The target is a eukaryotic guanylate kinase.

Target sequence: MDVKAESLIPIIITGPSGVGKGTLIDRLRKEFDGSFGHIVSHTTRKPRDGEAHGVHYYFTDIPTMTKEIENGDFIEHANVHGNFYGTSKRALQEVAEKGKICILDIDVQGCESVKKAAIPCKYIFISPPTFETLEKRLIGRGTETEQSLKKRLETAKKEMEYRDMPGFFDHVIVNNVLDVAYDELKQIILPYINYQKSISK

Starting minibinder sequence: QVITEAEAERIRRLIRKFAKRNGADERVLLELLRHVLEGDQAAYAFFLFIIYIRVSAKSPAKLSPEEKELYRLRFELGQRRERAAAQ

Predicted structure:
Amino acid sequence: MDVKAESLIPIIITGPSGVGKGTLIDRLRKEFDGSFGHIVSHTTRKPRDGEAHGVHYYFTDIPTMTKEIENGDFIEHANVHGNFYGTSKRALQEVAEKGKICILDIDVQGCESVKKAAIPCKYIFISPPTFETLEKRLIGRGTETEQSLKKRLETAKKEMEYRDMPGFFDHVIVNNVLDVAYDELKQIILPYINYQKSISK
Amino acid sequence: QVITEAEAERIRRLIRKFAKRNGADERVLLELLRHVLEGDQAAYAFFLFIIYIRVSAKSPAKLSPEEKELYRLRFELGQRRERAAAQ
């Protein structure tokens, strides 16, 4: 088997909230169980009942994580309601060096951070068919406040501007019909899966 | 040809020792190295990312001989990759 270099680097999958990205990733992980690594994120929030350090998160504190961020130890990080979340370079390296497939589920700001860090990745954007389709989908769920909906739509519009930037993403998958989008994603990932299976066991 | 087979085999031996000592899968690292020697920029960058994170996390006194040697070779591998890509 001639293994291409592109099949050895991490995969970033991003896309607007509500586009079905999580469903596609979950299906992929289930179909090819054991081929994917688990990248454990850091957080400054306290563990909840049933969560364990090194399993669900690397639990830390704000002063420690702030220093690690300043040292460049994170691929990406975010502040969510006063707590930091992030993916460390070490967590990615540990999965990659063992030959497991690395999927980074991060936003477009995270994509910019990875590009600045010069970590080579395959960039995949999951897109709605149109902005209006995404808008109708989010409104139709009836679970959003008007303010929350407005923020999601403003964020999605900016994310779709990144989608349209030449050379930013390697693949854009339009999720109109879930099974079709899934088959497209699977075809892109299949070389990674074939290599991983060739070295697994 | 920018690199001799003897040089390539020496680097492969260093990588096998590095992988065994650090619990890495040598097959992944050797496949990346193959692409590096063929001039692939993404493979080079990711190969160094994997190696460099471990090496930079240790004090010099705690580095194994193969880690020291791979660290010293990082710029030379980059130059050989560039020459290979240009040809």
């Amino acid at each position: 088997m001639d293994v291409k270099a592109e099949s050895l680097i991490p995969i970033i999958i991003t896309g607007p909230s509500g586009v079905g990205k999580g469903t596609l990733i979950d299906r992929l992980r289930k179909e090819f169980d054991g081929s994917f690594g688990h990248i454990v994120s850091h957080t400054t929030r306290k563990p909840r009942d049933g969560e364990a350090h090194g399993v669900h998160y690397y639990f830390t504190d704000i002063p420690t994580m702030t220093k690690e961020i300043e040292n460049g130890d994170f691929i990406e990080h975010a502040n969510v309601h006063g707590n930091f979340y992030g993916t460390s370079k070490r967590a990615l390296q540990e999965v990659a060096e063992k030959g497991k497939i690395c999927i980074l589920d991060i936003d477009v700001q995270g994509c910019e951070s990875v590009k600045k860090a010069a970590i080579p990745c395959k960039y995949i954007f999951i897109s709605p068919p149109t902005f209006e389709t995404l808008e109708k989908r989010l409104i139709g769920r009836g679970t959003e406040t008007e303010q929350s909906l407005k923020k999601r739509l403003e964020t999605a519009k900016k994310e779709m501007e990144y989608r349209d930037m030449p050379g930013f993403f390697d693949h854009v998958i339009v999720n109109n019909v879930l099974d079709v989008a899934y088959d497209e994603l699977k075809q892109i990932i299949l070389p990674y899966i074939n290599y991983q299976k060739s070295i697994s066991k | 040809q920018v690199i001799t087979e003897a040089e390539a085999e020496r680097i492969r031996r260093l990588i096998r020792k590095f992988a065994k000592r650090n619990g890495a899968d040598e097959r992944v690292l050797l496949e990346l190295l193959r692409h590096v020697l063929e001039g692939d920029q993404a493979a080079y960058a990711f190969f160094l990312f994997i190696i460099y994170i471990r090496v930079s996390a240790k004090s010099p006194a705690k580095l194994s001989p193969e880690e020291k040697e791979l660290y010293r070779l990082r710029f030379e591998l980059g130059q050989r990759r560039e020459r290979a890509a240009a040809q």

Every structure and outcome here is a computed prediction, with no experiment to confirm it.

Problem: Is predicted binding to the target preserved when the binder carries the change A43→I?

Solution: No, it is sharply reduced. In the binder's third helix, A43 only grazes the target's A5, and with isoleucine there the complex cannot be modelled reliably. The branched side chain may be too bulky for this spot. The starting design remains the template, the best design so far and the base for each new variant.

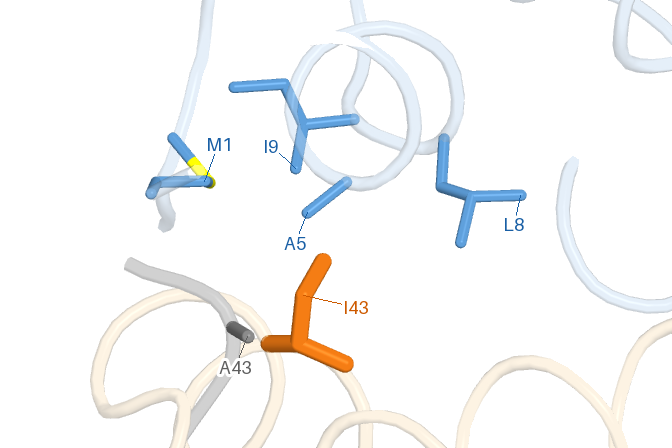
A43→I is shown with the old side chain in gray, the new one in orange and target residues M1, A5, L8 and I9 in blue. Here and below, any dashes link polar atoms that lie close in one sampled model; the text goes by what most predictions agree on, which may be fewer bonds.

Problem: Does R54→Y damage the interface between binder and target?

Solution: Yes, binding is predicted to suffer badly. R54, in the third helix, forms a salt bridge with the target's E97 and rests against its Q93, although it also lies near the like-charged target residue R90. Tyrosine gives no dependable bound arrangement, so losing the salt bridge probably outweighs any relief from repulsion. The template keeps R54.

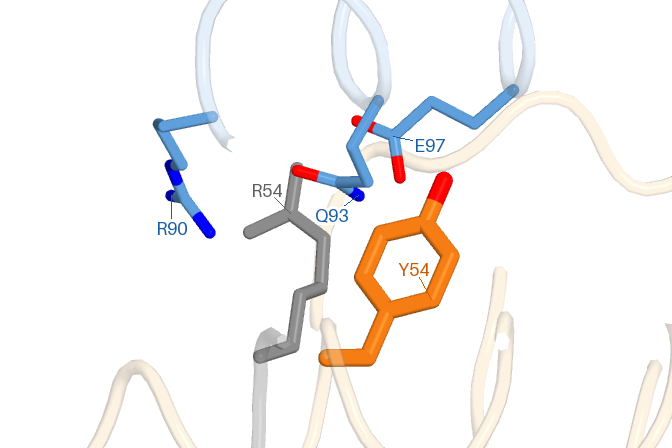
R54→Y is overlaid on the template's pose, with target residues R90, Q93 and E97.

Problem: If we swap in A42→W, does the binder hold onto the target any differently?

Solution: Yes, its predicted hold is far weaker, and the change is dropped. A42, in the third helix, sits just within reach of the target's P120. The tryptophan variant has no clear placement on the target, perhaps because the large ring cannot fit beside that loop.

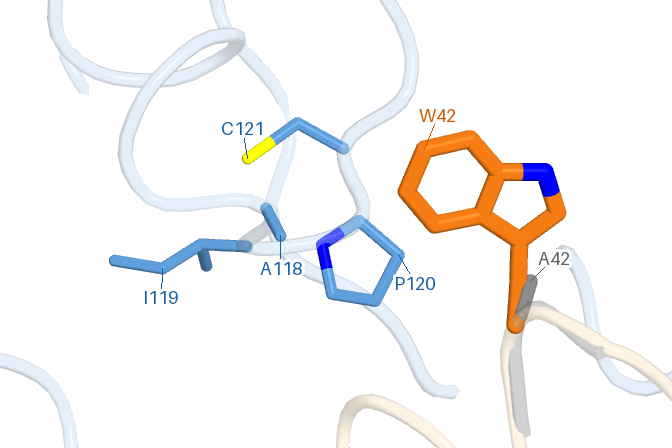
A42→W is overlaid on the template's pose, with target residues A118, I119, P120 and C121.

Problem: Would the R54→L variant bind the target better or worse than the template?

Solution: Far worse, by prediction, so arginine stays. Leucine can mimic part of arginine's hydrocarbon stem but cannot pair with the target's E97, and the modelled complex becomes uncertain. Together with the tyrosine result, this suggests that the position needs charge and reach.

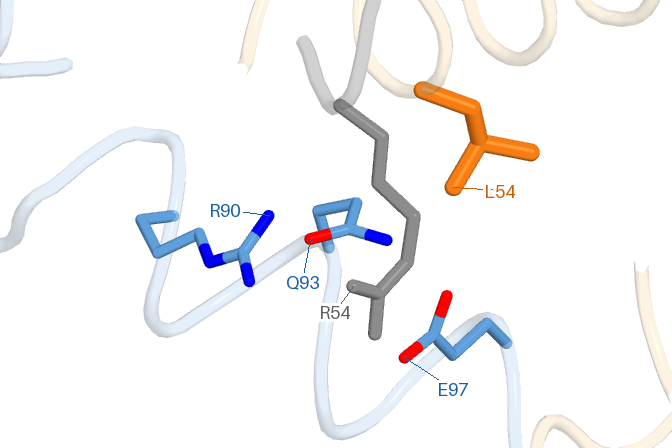
R54→L is overlaid on the template's pose, beside target residues R90, Q93 and E97.

Problem: Does the F49→W variant bind the target less or more avidly than the template?

Solution: Much less avidly, according to the prediction. From the third helix, F49 nestles among the target's K89, L92, Q93 and I119. Tryptophan is also aromatic, yet it yields no trustworthy complex, which suggests a niche too small for a double ring. The template keeps F49.

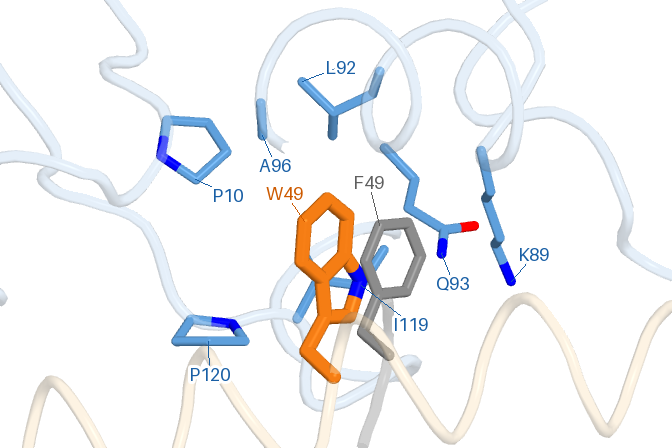
F49→W is shown among target residues including K89, L92, Q93 and I119.

Problem: Is binding to the target preserved in the D25→I variant?

Solution: No, predicted binding falls steeply, and the change is set aside. D25, in a binder loop, makes a backbone-to-backbone hydrogen bond with the target's E97 and leans on its K98. With isoleucine, the binder's position is unresolved. A hydrophobic side chain that branches close to the backbone may disfavor the loop shape behind that bond.

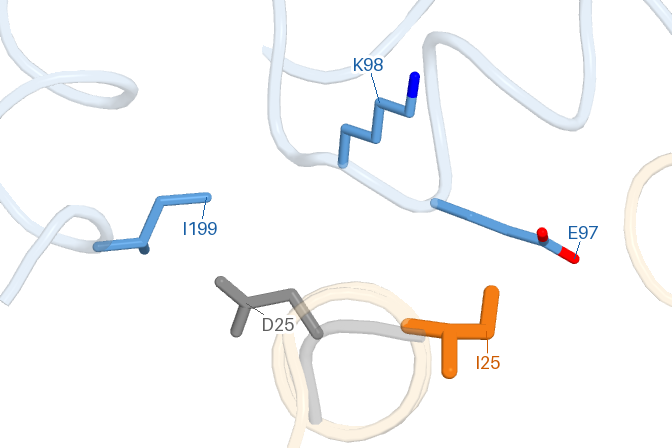
D25→I is shown with target residues E97, K98 and I199.

Problem: Would F46→L harm the interface?

Solution: Yes, binding is expected to suffer greatly. The ring of F46, in the third helix, spans a nonpolar target patch made of L8, I9, P10, A96 and P120. Leucine leaves no reliable binding mode, plausibly because it is too small to cover the patch. The template is unchanged.

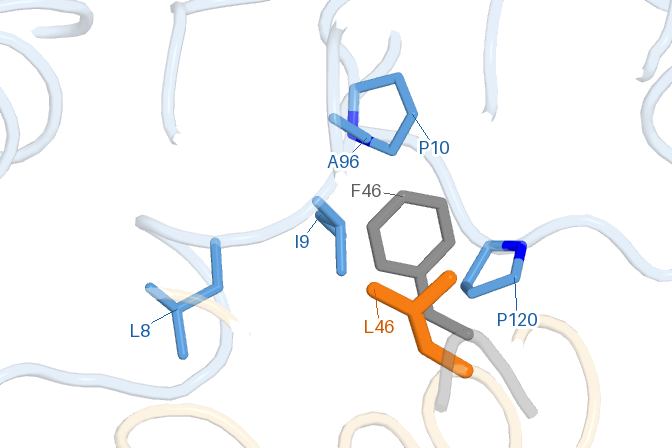
F46→L is overlaid on the template's pose, with target residues L8, I9, P10, A96 and P120.

Problem: With F18→Y swapped in, does the binder grip the target any differently?

Solution: Yes, it is predicted to hold on better. F18, in the first helix, has no consistent contact with the target, whereas tyrosine hydrogen-bonds to the target's E97. Elsewhere, binder E31 gains contact with target Y195, and binder R27 loses its hydrogen bond to the backbone of target I199. The benefit probably comes from the added hydroxyl, a good donor for a carboxylate. This variant becomes the template.

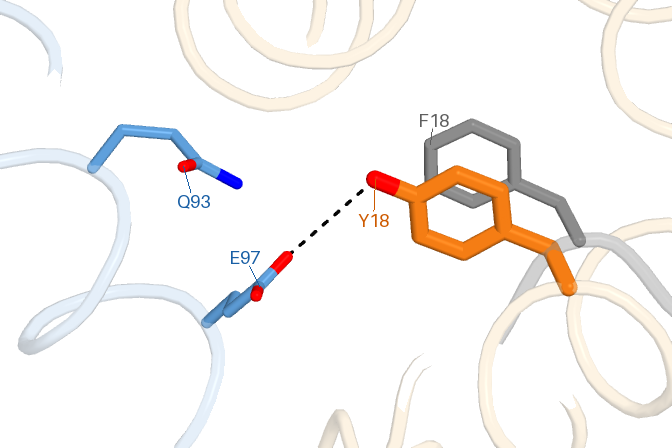
F18→Y is shown with target residues Q93 and E97.

Problem: Would the F46→H variant bind better or worse than the template?

Solution: Far worse in the prediction, so F46 stays. Histidine keeps a flat ring, but no credible complex emerges. Being smaller and more polar than phenylalanine, it is probably a poor match for the nonpolar patch around the target's L8, I9 and P10.

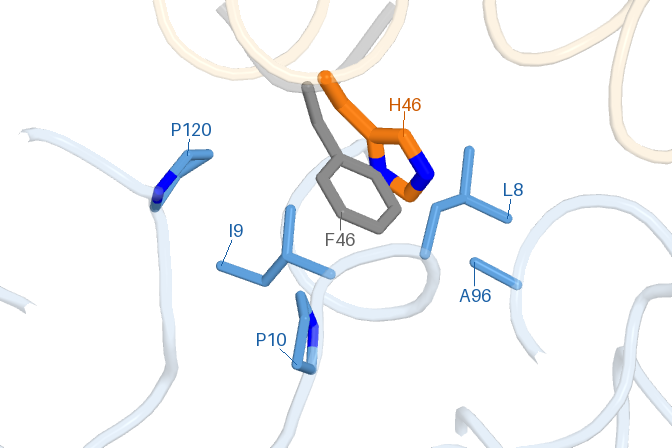
F46→H is overlaid on the template's pose, with target residues L8, I9, P10, A96 and P120.

Problem: Does the D25→N variant bind less or more avidly than the template?

Solution: More avidly, as modelled. Asparagine keeps the loop's backbone hydrogen bond to the target's E97 and its contact with target K98, so the contacts do not explain the gain. One possibility is that it removes a negative charge near E97 while, unlike isoleucine, retaining aspartate's shape and polar character. The template now carries F18→Y and D25→N.

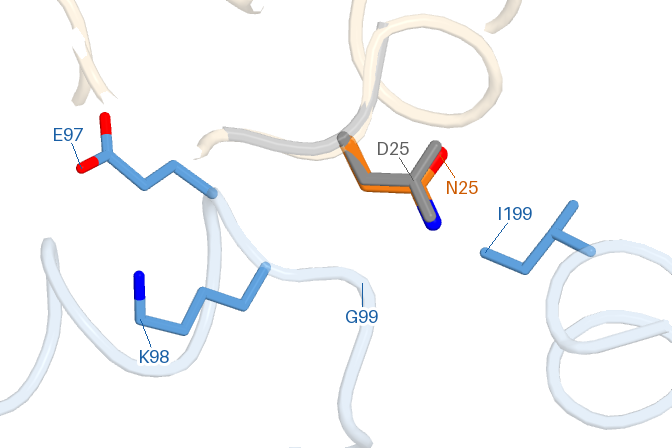
D25→N is shown with target residues E97, K98, G99 and I199.

Problem: Is binding preserved in the L48→A variant?

Solution: Preserved and improved, by prediction. Neither leucine nor alanine at this third-helix position makes lasting contact with the target, so the contacts offer no explanation. Alanine favors helices and may help indirectly, by steadying the segment that bears the binder's F46 and F49. L48→A joins the template.

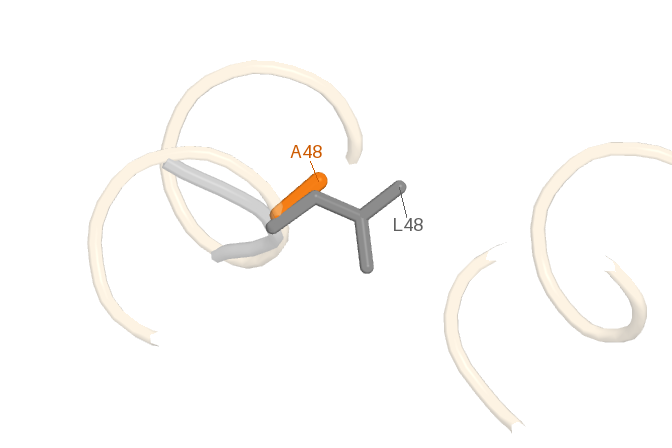
L48→A is shown with no target residue near enough to be drawn.

Problem: Does A43→I damage the interface when made in the current template?

Solution: Yes, predicted binding suffers, though less severely than when the starting design takes this change. Isoleucine presses against the target's A5, which alanine only brushes, and binder A42 gains contact with target P120. However, the binder's D40, A45 and I50 lose their packing against the target's A5, P120 and Q93, respectively. The extra bulk seems to shift the helix, and A43 stays.

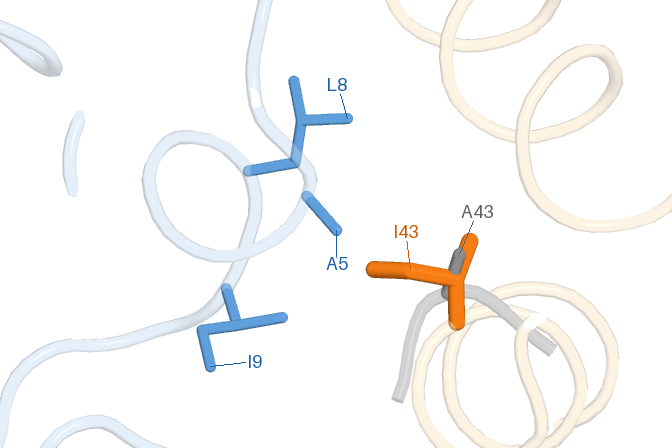
A43→I is shown with target residues A5, L8 and I9.

Problem: If we swap in A45→T, does the binder's hold on the target change?

Solution: Not really; the computed hold is about the same. Like alanine, threonine at this third-helix position lies against the target's P120, and binder A42 now meets that proline too. There appears to be room for a slightly larger side chain but no reward for it, so the template keeps A45.

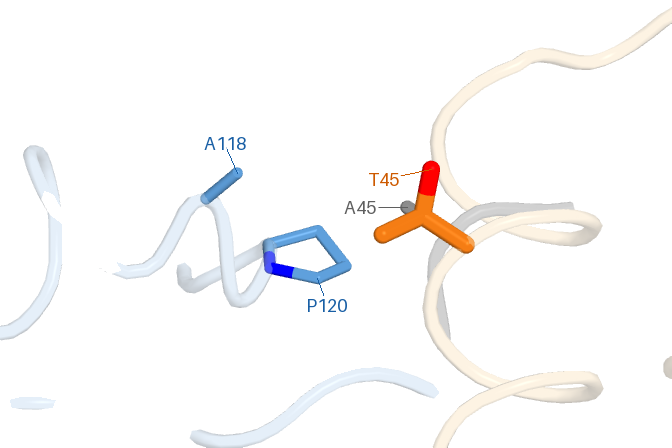
A45→T is shown with target residues A118 and P120.

Problem: Would the I53→D variant bind better or worse than the template?

Solution: It is predicted to bind far worse. I53, in the third helix, lies across the target's K89, R90 and Q93, and aspartate trades this packing for a salt bridge with K89. Binder I50 also loses its packing and backbone hydrogen bond with Q93. New contacts, from binder L29 to target E97 and from the backbone of binder F49 to Q93, do not compensate. Covering the hydrocarbon stems of these polar target residues probably matters more than pairing one charge. I53 stays.

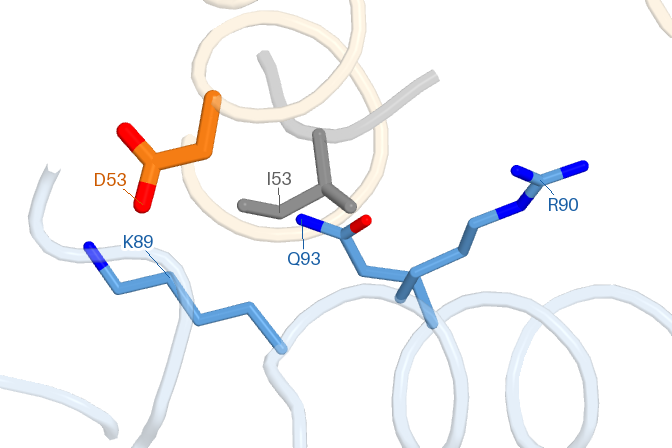
I53→D is shown with target residues K89, R90 and Q93.

Problem: Does F46→L make the current template bind less or more avidly?

Solution: Less avidly in the prediction, though the loss is smaller than in the starting design. Leucine still reaches the target's I9 and P10 but gives up L8, A96 and P120. Binder G23 loses its backbone hydrogen bond to target K98, while binder I50 gains contact with target E97. Incomplete coverage of the nonpolar patch is the likely cause, and F46 is retained.

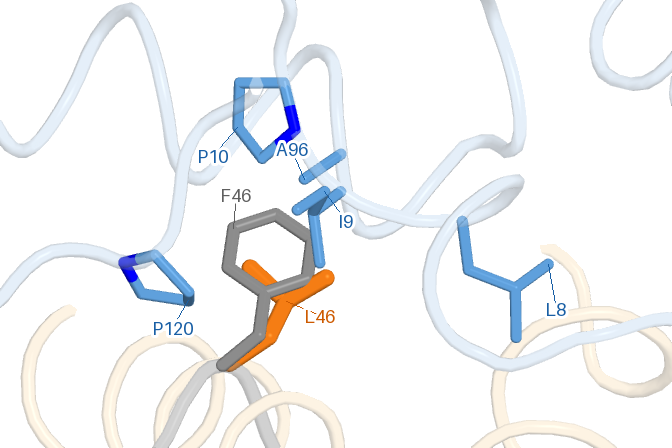
F46→L is shown with target residues L8, I9, P10, A96 and P120.

The best design overall combines F18→Y, D25→N and L48→A. Its interface is modelled with confidence, and its predicted binding is far better than that of the starting design.

Final sequence: QVITEAEAERIRRLIRKYAKRNGANERVLLELLRHVLEGDQAAYAFFAFIIYIRVSAKSPAKLSPEEKELYRLRFELGQRRERAAAQ

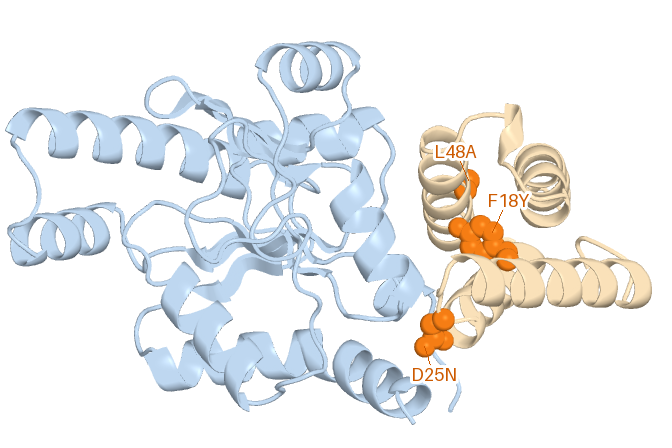
The whole final complex is shown with the target in pale blue, the binder in pale orange and the side chains that differ from the start as orange spheres.

Against this target, the predictions favor a binder whose third helix supplies closely fitted hydrophobic side chains. F46 covers the target's L8, I9, P10, A96 and P120, F49 sits by its L92 and I119, and I50 and I53 lie along the target helix bearing Q93. They also favor surrounding the target's E97 with polar partners: a salt bridge from R54, a hydroxyl from Y18 and a backbone hydrogen bond from position 25, where asparagine does best of the residues tried. Alanine is preferred to leucine at binder position 48, although it has no steady contact. In the modelled complex, the binder's E31, L32, R34 and H35 also engage the target's N-terminal stretch, though no variant tests them.

The changes to avoid in the binder, by these predictions, are bulky side chains in place of A42 or A43, a smaller or more polar residue at 46, a larger ring at 49, isoleucine at 25, aspartate at 53 and uncharged replacements for R54.